Side-chain replacements in a nanobody designed against a KTSC domain-containing protein

The starting design is a 115-residue nanobody (VHH), modelled with all three of its CDRs and part of its framework against a KTSC domain-containing protein from Bacillaceae. The effects described here, structures and outcomes alike, come from computation rather than measurement and may not reflect real binding.

Target sequence: MTNRSDHVAGATINSVSYDEKTYTLYVKFDNNVTHIFHDIPSHIYVALSSQTVDDREQYYEEKLKGQFRSQIIDPNS

Starting nanobody sequence: QVQLVESGGALVQPGGSLRLSCAASGFISKDDYLRWYRQAPGKEREWVAGMNVRIDSTSYEDSVKGRFTISRDDARNTVYLQMNSLKPEDTAVYYCNVLSYLDYWGQGTQVTVSS

Here is the predicted structure of the unmutated complex.
Amino acid sequence: MTNRSDHVAGATINSVSYDEKTYTLYVKFDNNVTHIFHDIPSHIYVALSSQTVDDREQYYEEKLKGQFRSQIIDPNS
Amino acid sequence: QVQLVESGGALVQPGGSLRLSCAASGFISKDDYLRWYRQAPGKEREWVAGMNVRIDSTSYEDSVKGRFTISRDDARNTVYLQMNSLKPEDTAVYYCNVLSYLDYWGQGTQVTVSS
């Protein structure tokens, strides 16, 4: 039996959260990996959380990944 | 609404220093994030340095850490990139960027590091 998935290859964003006091953005993916971004202006969080972008994963790749101080938390590592 | 003009790019020898300037016309908000990018011939544009205006925090891509410094002068509405210990691999067009609700980009300034 062949299962088909309609998701984009790679991880899908499950949730985003933001700490306004520390300017820290947490992007959690469906595989439970969390990318933590530091020194993030709040309008980035608003964009990711408000459905104002058509494709959150594309926004992440274009605006966040590799463009801010960040770290990865993988609970299985 | 914000216009950015970079300057200061030049031909320098390896080990040299340059300071790039990015003059902004228009308001830079405390909620803005200031960035420098570079693009070498045939390569993707890559992030070099960033600064959160509200908290004055800075961050850098690993290959420039310790050699490059982003800063700003509020009175002159200008962003700087001080580049020390330049290497041939730093050769690129350097772009200033202001991340607001919209991205604002300058047109770039050429830095060439060659003997």

Residues are numbered sequentially along each chain, without an antibody numbering scheme. In CDR1, Y33 lies against the target's P41 and F68, while framework residues Y37 and W47 hydrogen-bond to the target's Q67. In CDR2, N52 and S57 hydrogen-bond to the target's D39, R54 and I55 lean on its Y23, and S59 meets its R69. In CDR3, L99 and S100 engage the target helix bearing H43 and I44, and D103 forms a salt bridge with the target's K63.

The first trial makes the replacement N52F in CDR2, and the variant's affinity is estimated to be higher than that of the starting design. The asparagine gives a hydrogen bond to the backbone of the target's D39, whereas the phenylalanine spreads across the target's Y23, D39, I40 and P41. Covering this partly nonpolar patch with a flat ring is apparently worth more than the lost bond. N52F is carried forward.

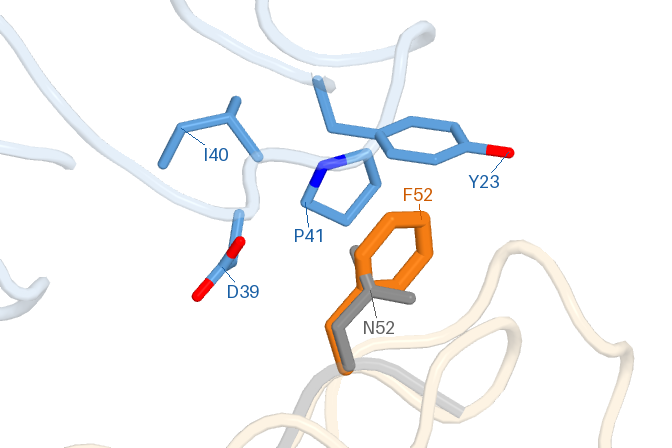
N52F beside the target's Y23, D39, I40 and P41, with the old side chain gray, the new one orange and target residues blue. These views use one predicted model apiece and draw its polar contacts as dashes; some don't hold up in repeat predictions, and the text doesn't count them.

For D31V, in CDR1, the prediction is much worse binding than the best design so far. D31 bonds to the target's H43 through its own backbone, which valine could in principle also do, yet the variant cannot be placed reliably on the target. The aspartate side chain may therefore matter to the shape or polarity of this loop, and it stays.

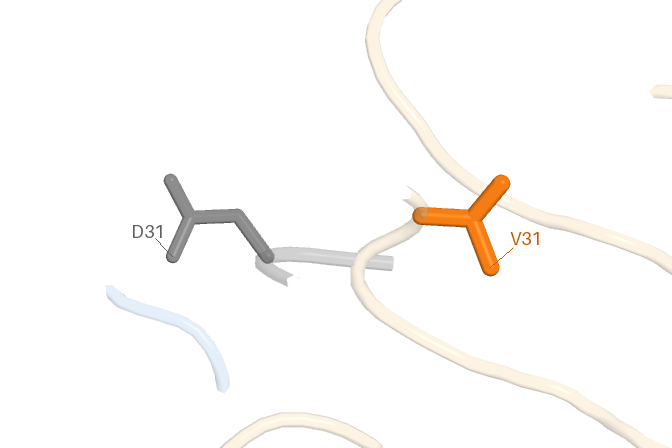
D31V, with the variant laid onto the earlier design's pose and no target residue near enough to be drawn.

Y33W, also in CDR1, gives what is predicted to be a far worse binder. The tyrosine rests against the target's P41 and F68, but with tryptophan no trustworthy arrangement of the complex emerges. The larger double ring may not fit the space, and the tyrosine is kept.

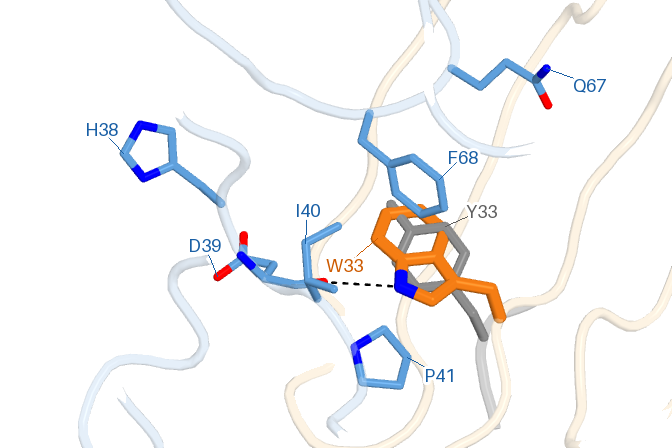
Y33W among the target's H38, D39, I40, P41, Q67 and F68.

When S100Y in CDR3 is set against the best design so far, the predicted advantage lies with the existing design. The serine only grazes the target's H43 at this stage, and the tyrosine lies more fully against it. The added contact brings no benefit, for reasons the contacts do not reveal.

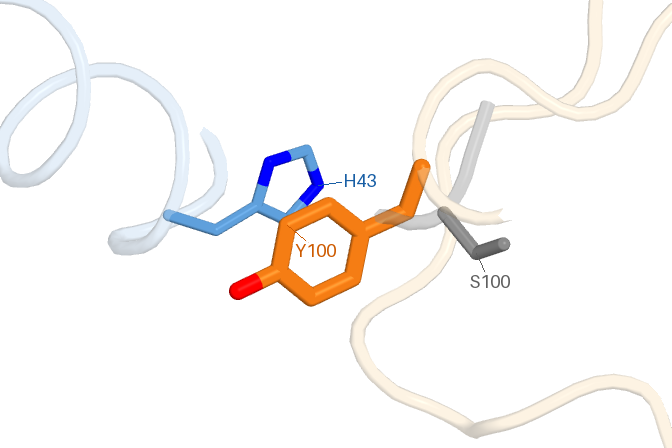
S100Y next to the target's H43.

The computed affinity conferred by S100A trails that of the best design so far. Alanine brushes the target's H43 much as serine does. Since a larger and a smaller side chain both fare worse, a small polar group may suit the loop itself, and S100 remains.

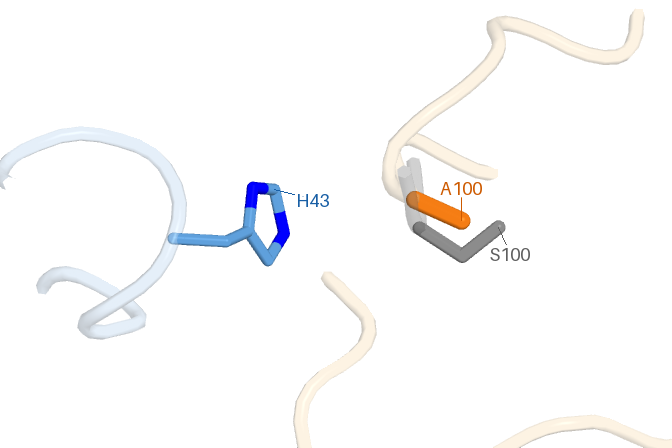
S100A next to the target's H43.

Were the binder to take on L99F in CDR3, the expected result would be an improvement in binding. The leucine now leans only on the target's I44, while the phenylalanine reaches its H43, I44, K63 and F68 and bonds to H43 through the binder's backbone. The binder's D31 also gains contact with the target's P41 and hydrogen bonds to its S42. The ring plausibly fills the space between the target's helices and helps seat CDR1. L99F joins N52F.

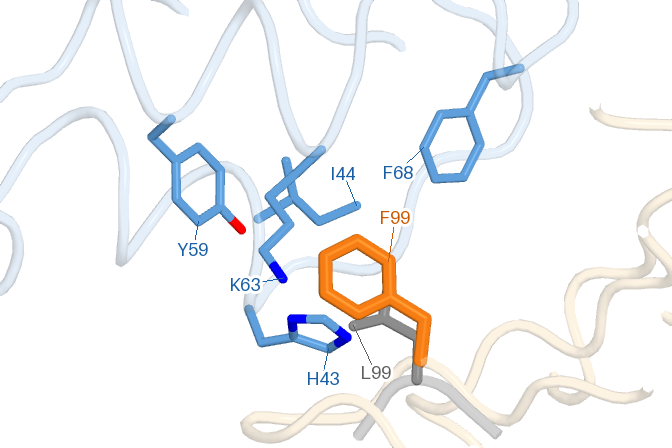
L99F among the target's H43, I44, Y59, K63 and F68.

The affinity of the R35W+R54E+I55F variant is estimated to be far lower than that of the best design so far. Beforehand, R35 in CDR1 skirts the target's K63, Q67 and F68, R54 and I55 lie on its Y23, and I55 also meets its D39. Afterwards the binder has no dependable placement. Added bulk, or a new negative charge near D39, could be responsible, but this trial cannot separate them, and none of the replacements is kept.

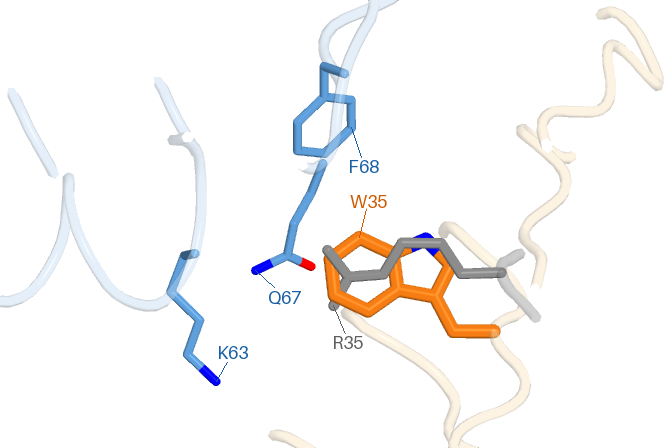
R35W, one replacement of this trial, near the target's K63, Q67 and F68.

For R35W alone, the prediction is again much worse binding. Although the arginine touches the target's K63, Q67 and F68 only lightly, a rigid indole in its place leaves the complex unresolved, perhaps through crowding. This replacement is enough to account for the previous result, so R54E and I55F remain unjudged. The design is unchanged.

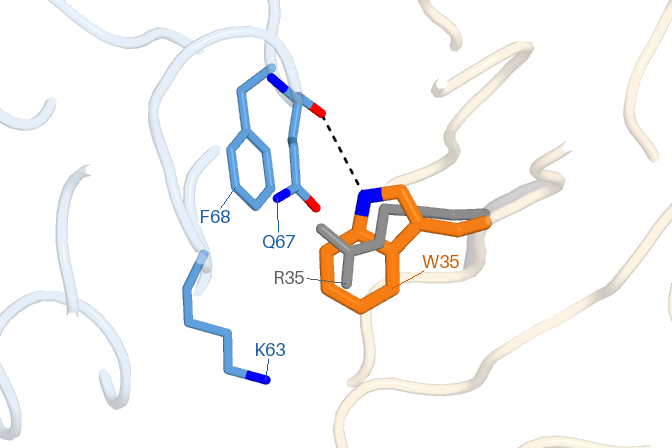
R35W near the target's K63, Q67 and F68.

Y101I, in CDR3, brings essentially no change in predicted binding. Both side chains make only glancing contact with the target's H43, which suggests that the position lies at the margin of the interface. The tyrosine stays.

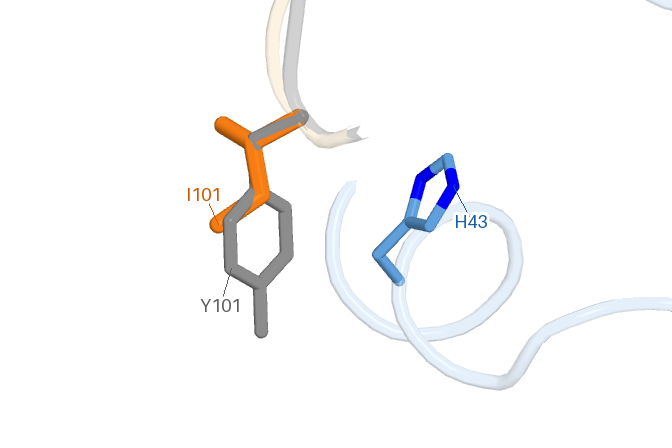
Y101I near the target's H43.

Between R35P+F52L+S59L and the best design so far, the modelled advantage goes to the existing design by a wide margin. P35 scarcely reaches the target's Q67, L52 meets its D39, P41 and F68 but leaves Y23 and I40, and L59 lies on its F68 instead of brushing R69. The binder's Y33, Y37 and W47 find new contacts at the target's Q67, E62 and G66, respectively, while D31 loses its hold on P41 and S42. The binder seems to shift, though no single replacement can be blamed, and all are discarded.

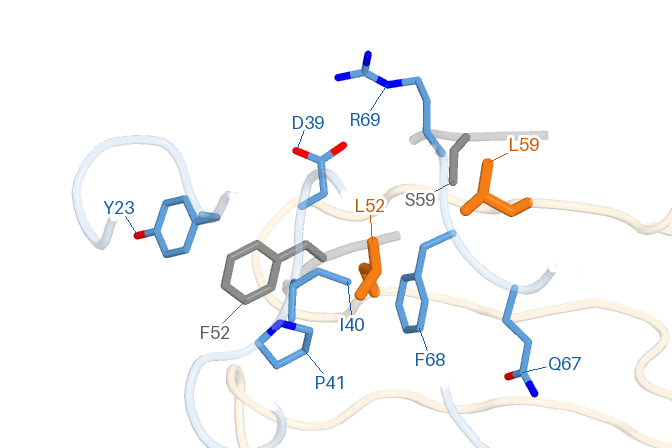
F52L and S59L with the target's Y23, D39, I40, P41, Q67, F68 and R69.

The predicted affinity conferred by D31R+S57G+F99L falls far short of the best design so far. The combination reverses the charge that faces the target's S42 and H43, removes the hydroxyl that bonds to its D39, and withdraws the ring from between its helices. No credible complex results. Any of these losses could contribute, and the variant is set aside.

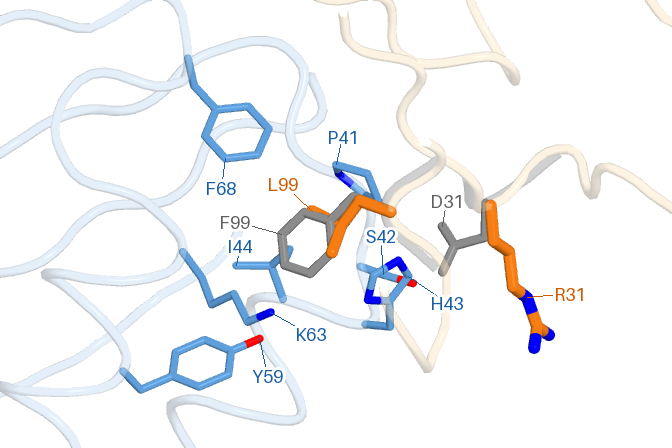
F99L and D31R with the target's P41, S42, H43, I44, Y59, K63 and F68.

If the binder took on D31K, a large loss of binding would be expected. The aspartate touches the target's P41 and hydrogen-bonds to the side chain of S42 and the backbone of S42 and H43, whereas lysine only skims P41 and H43. Backbone amides at the start of a helix commonly favor a short hydrogen-bond acceptor such as aspartate. Neither lysine nor valine can play that part, which may explain both results. D31 is retained.

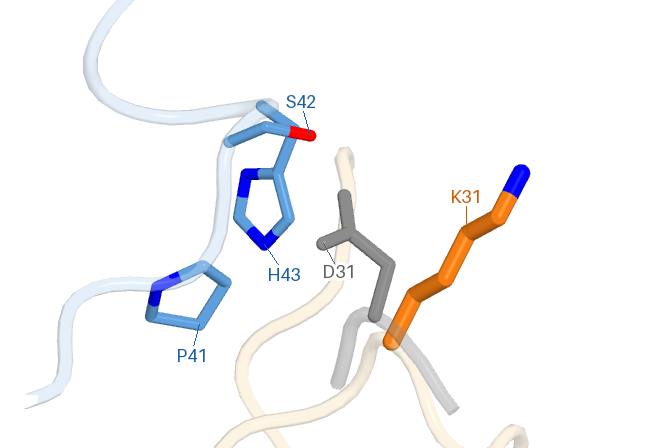
D31K beside the target's P41, S42 and H43.

With F52L alone, affinity is estimated to be far below that of the best design so far. Leucine still meets the target's Y23, D39 and P41 but misses I40. The binder's R35 gains a hydrogen bond to the target's Q67, while D31 again lets go of P41 and S42. Nonpolar character alone thus seems insufficient at position 52, where the breadth of the ring may also keep CDR1 seated. F52 stays.

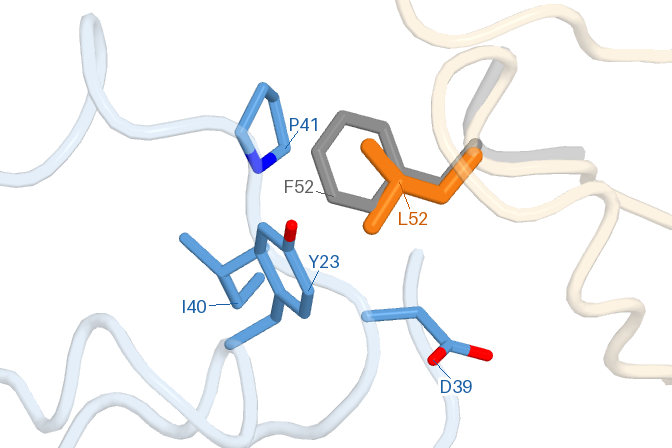
F52L beside the target's Y23, D39, I40 and P41.

For Y33G+F52L+S100R, the computed verdict is much worse. The binder gives up the rings that flank the target's P41, and arginine replaces the serine whose backbone bonds to the target's H43. The variant's position on the target is left uncertain. Because F52L is already costly alone, little can be concluded about the other replacements, and none is adopted.

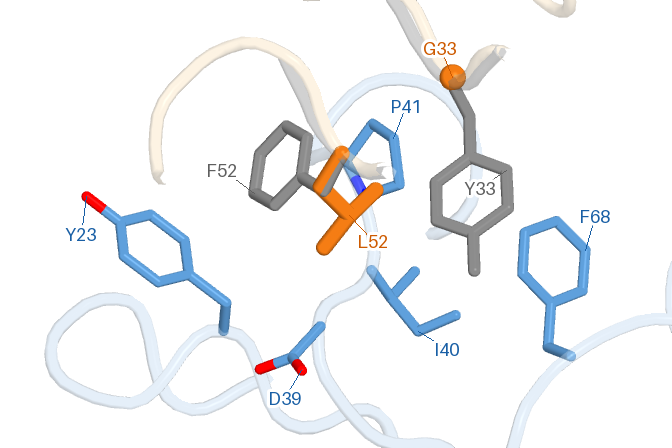
F52L and Y33G, with the variant laid onto the earlier design's pose, near the target's Y23, D39, I40, P41 and F68.

S59N, in CDR2, yields what is predicted to be a better binder. Serine hardly reaches the target's R69, whereas asparagine hydrogen-bonds to the R69 backbone and lies against Q67 and F68. Its longer polar side chain appears well matched to this target loop. The binder's Y33 and R35 also gain hydrogen bonds to Q67, although R35 comes close to the target's like-charged K63 and F99 loses contact with F68. S59N is carried forward.

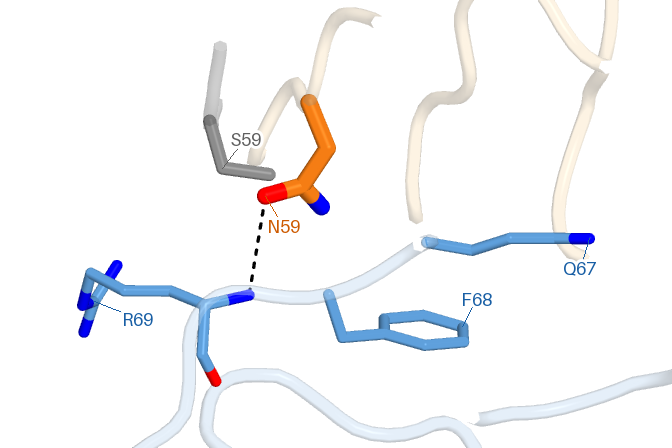
S59N beside the target's Q67, F68 and R69.

Comparing R35K+I55L+Y101F with the best design so far, the predicted advantage goes to the variant. K35 keeps the hydrogen bond to the target's Q67 without the close approach to K63. L55 covers the target's Y23 and D39 as isoleucine did, F101 remains marginal at its H43, and the binder's F99 gains contact with the target's Y59. Relief of charge repulsion is a plausible explanation, but no variant isolates it. All three replacements are kept.

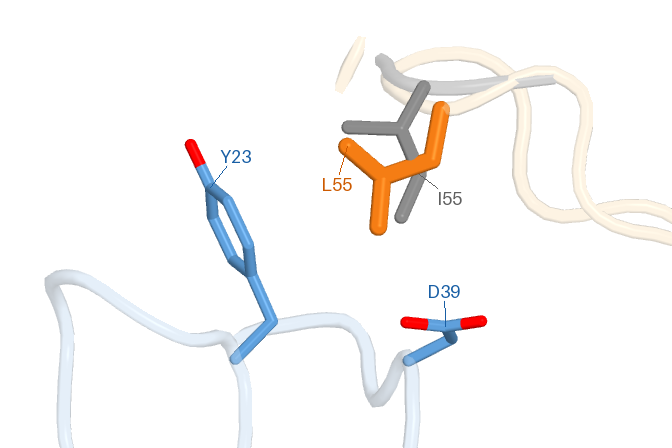
I55L, one replacement of this trial, beside the target's Y23 and D39.

The modelled affinity conferred by S57R, in CDR2, lags far behind that of the best design so far. Arginine trades the serine's hydrogen bond to the target's D39 for a salt bridge, but also brings positive charge close to the target's R69. The binder's K35 and W47 gain contacts with the target's K63 and G66, yet D31 rests less closely on S42, Y33 loses its bond to the Q67 backbone, and L55 leaves D39. Repulsion and bulk probably outweigh the salt bridge, and S57 stays.

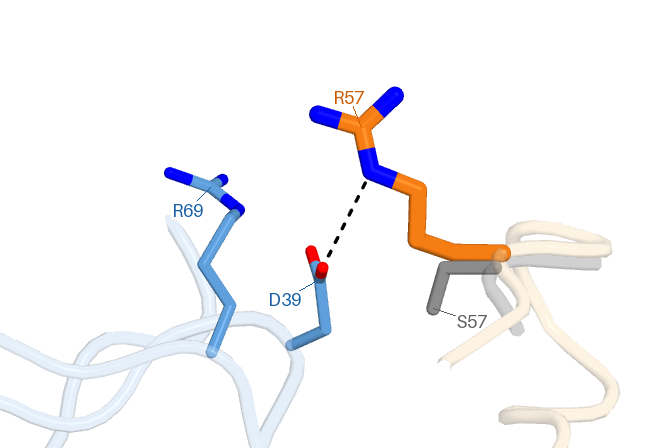
S57R near the target's D39 and R69.

The best design overall carries R35K+N52F+I55L+S59N+L99F+Y101F. It is predicted to bind far better than the starting design, and its interface is modelled with confidence.

Final nanobody sequence: QVQLVESGGALVQPGGSLRLSCAASGFISKDDYLKWYRQAPGKEREWVAGMFVRLDSTNYEDSVKGRFTISRDDARNTVYLQMNSLKPEDTAVYYCNVFSFLDYWGQGTQVTVSS

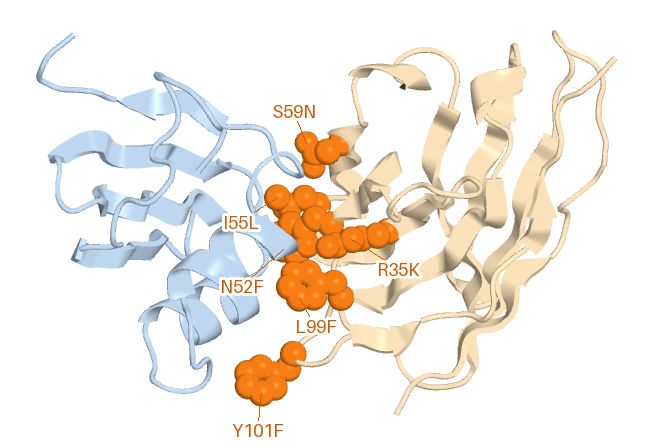
The whole final complex, with the target pale blue, the binder pale orange and the side chains that differ from the start shown as orange spheres.

For this target, the predictions favor phenylalanine at binder position 52, over the target's Y23 and D39 to P41, and at position 99, among its H43, I44, Y59 and K63. Leucine does less well at both. Around these rings they favor polar side chains of fitting length: aspartate at 31 for the target's S42 and H43, serine at 57 for its D39, asparagine at 59 for its R69 backbone, and serine at 100 beside its H43. The target's Q67 takes hydrogen bonds from the binder's Y33, K35 and Y37, although the lysine is supported only in combination. The salt bridge from D103 to the target's K63 is present at the start and the end but is untested, and position 101 appears tolerant.

The predictions disfavor tryptophan at binder positions 33 and 35, valine or lysine at 31, and arginine at 57, where pairing with the target's D39 also means approaching its R69. A new contact seems worth having chiefly when the rest of the interface, especially the hold of the binder's D31 on the target's helix, stays in place.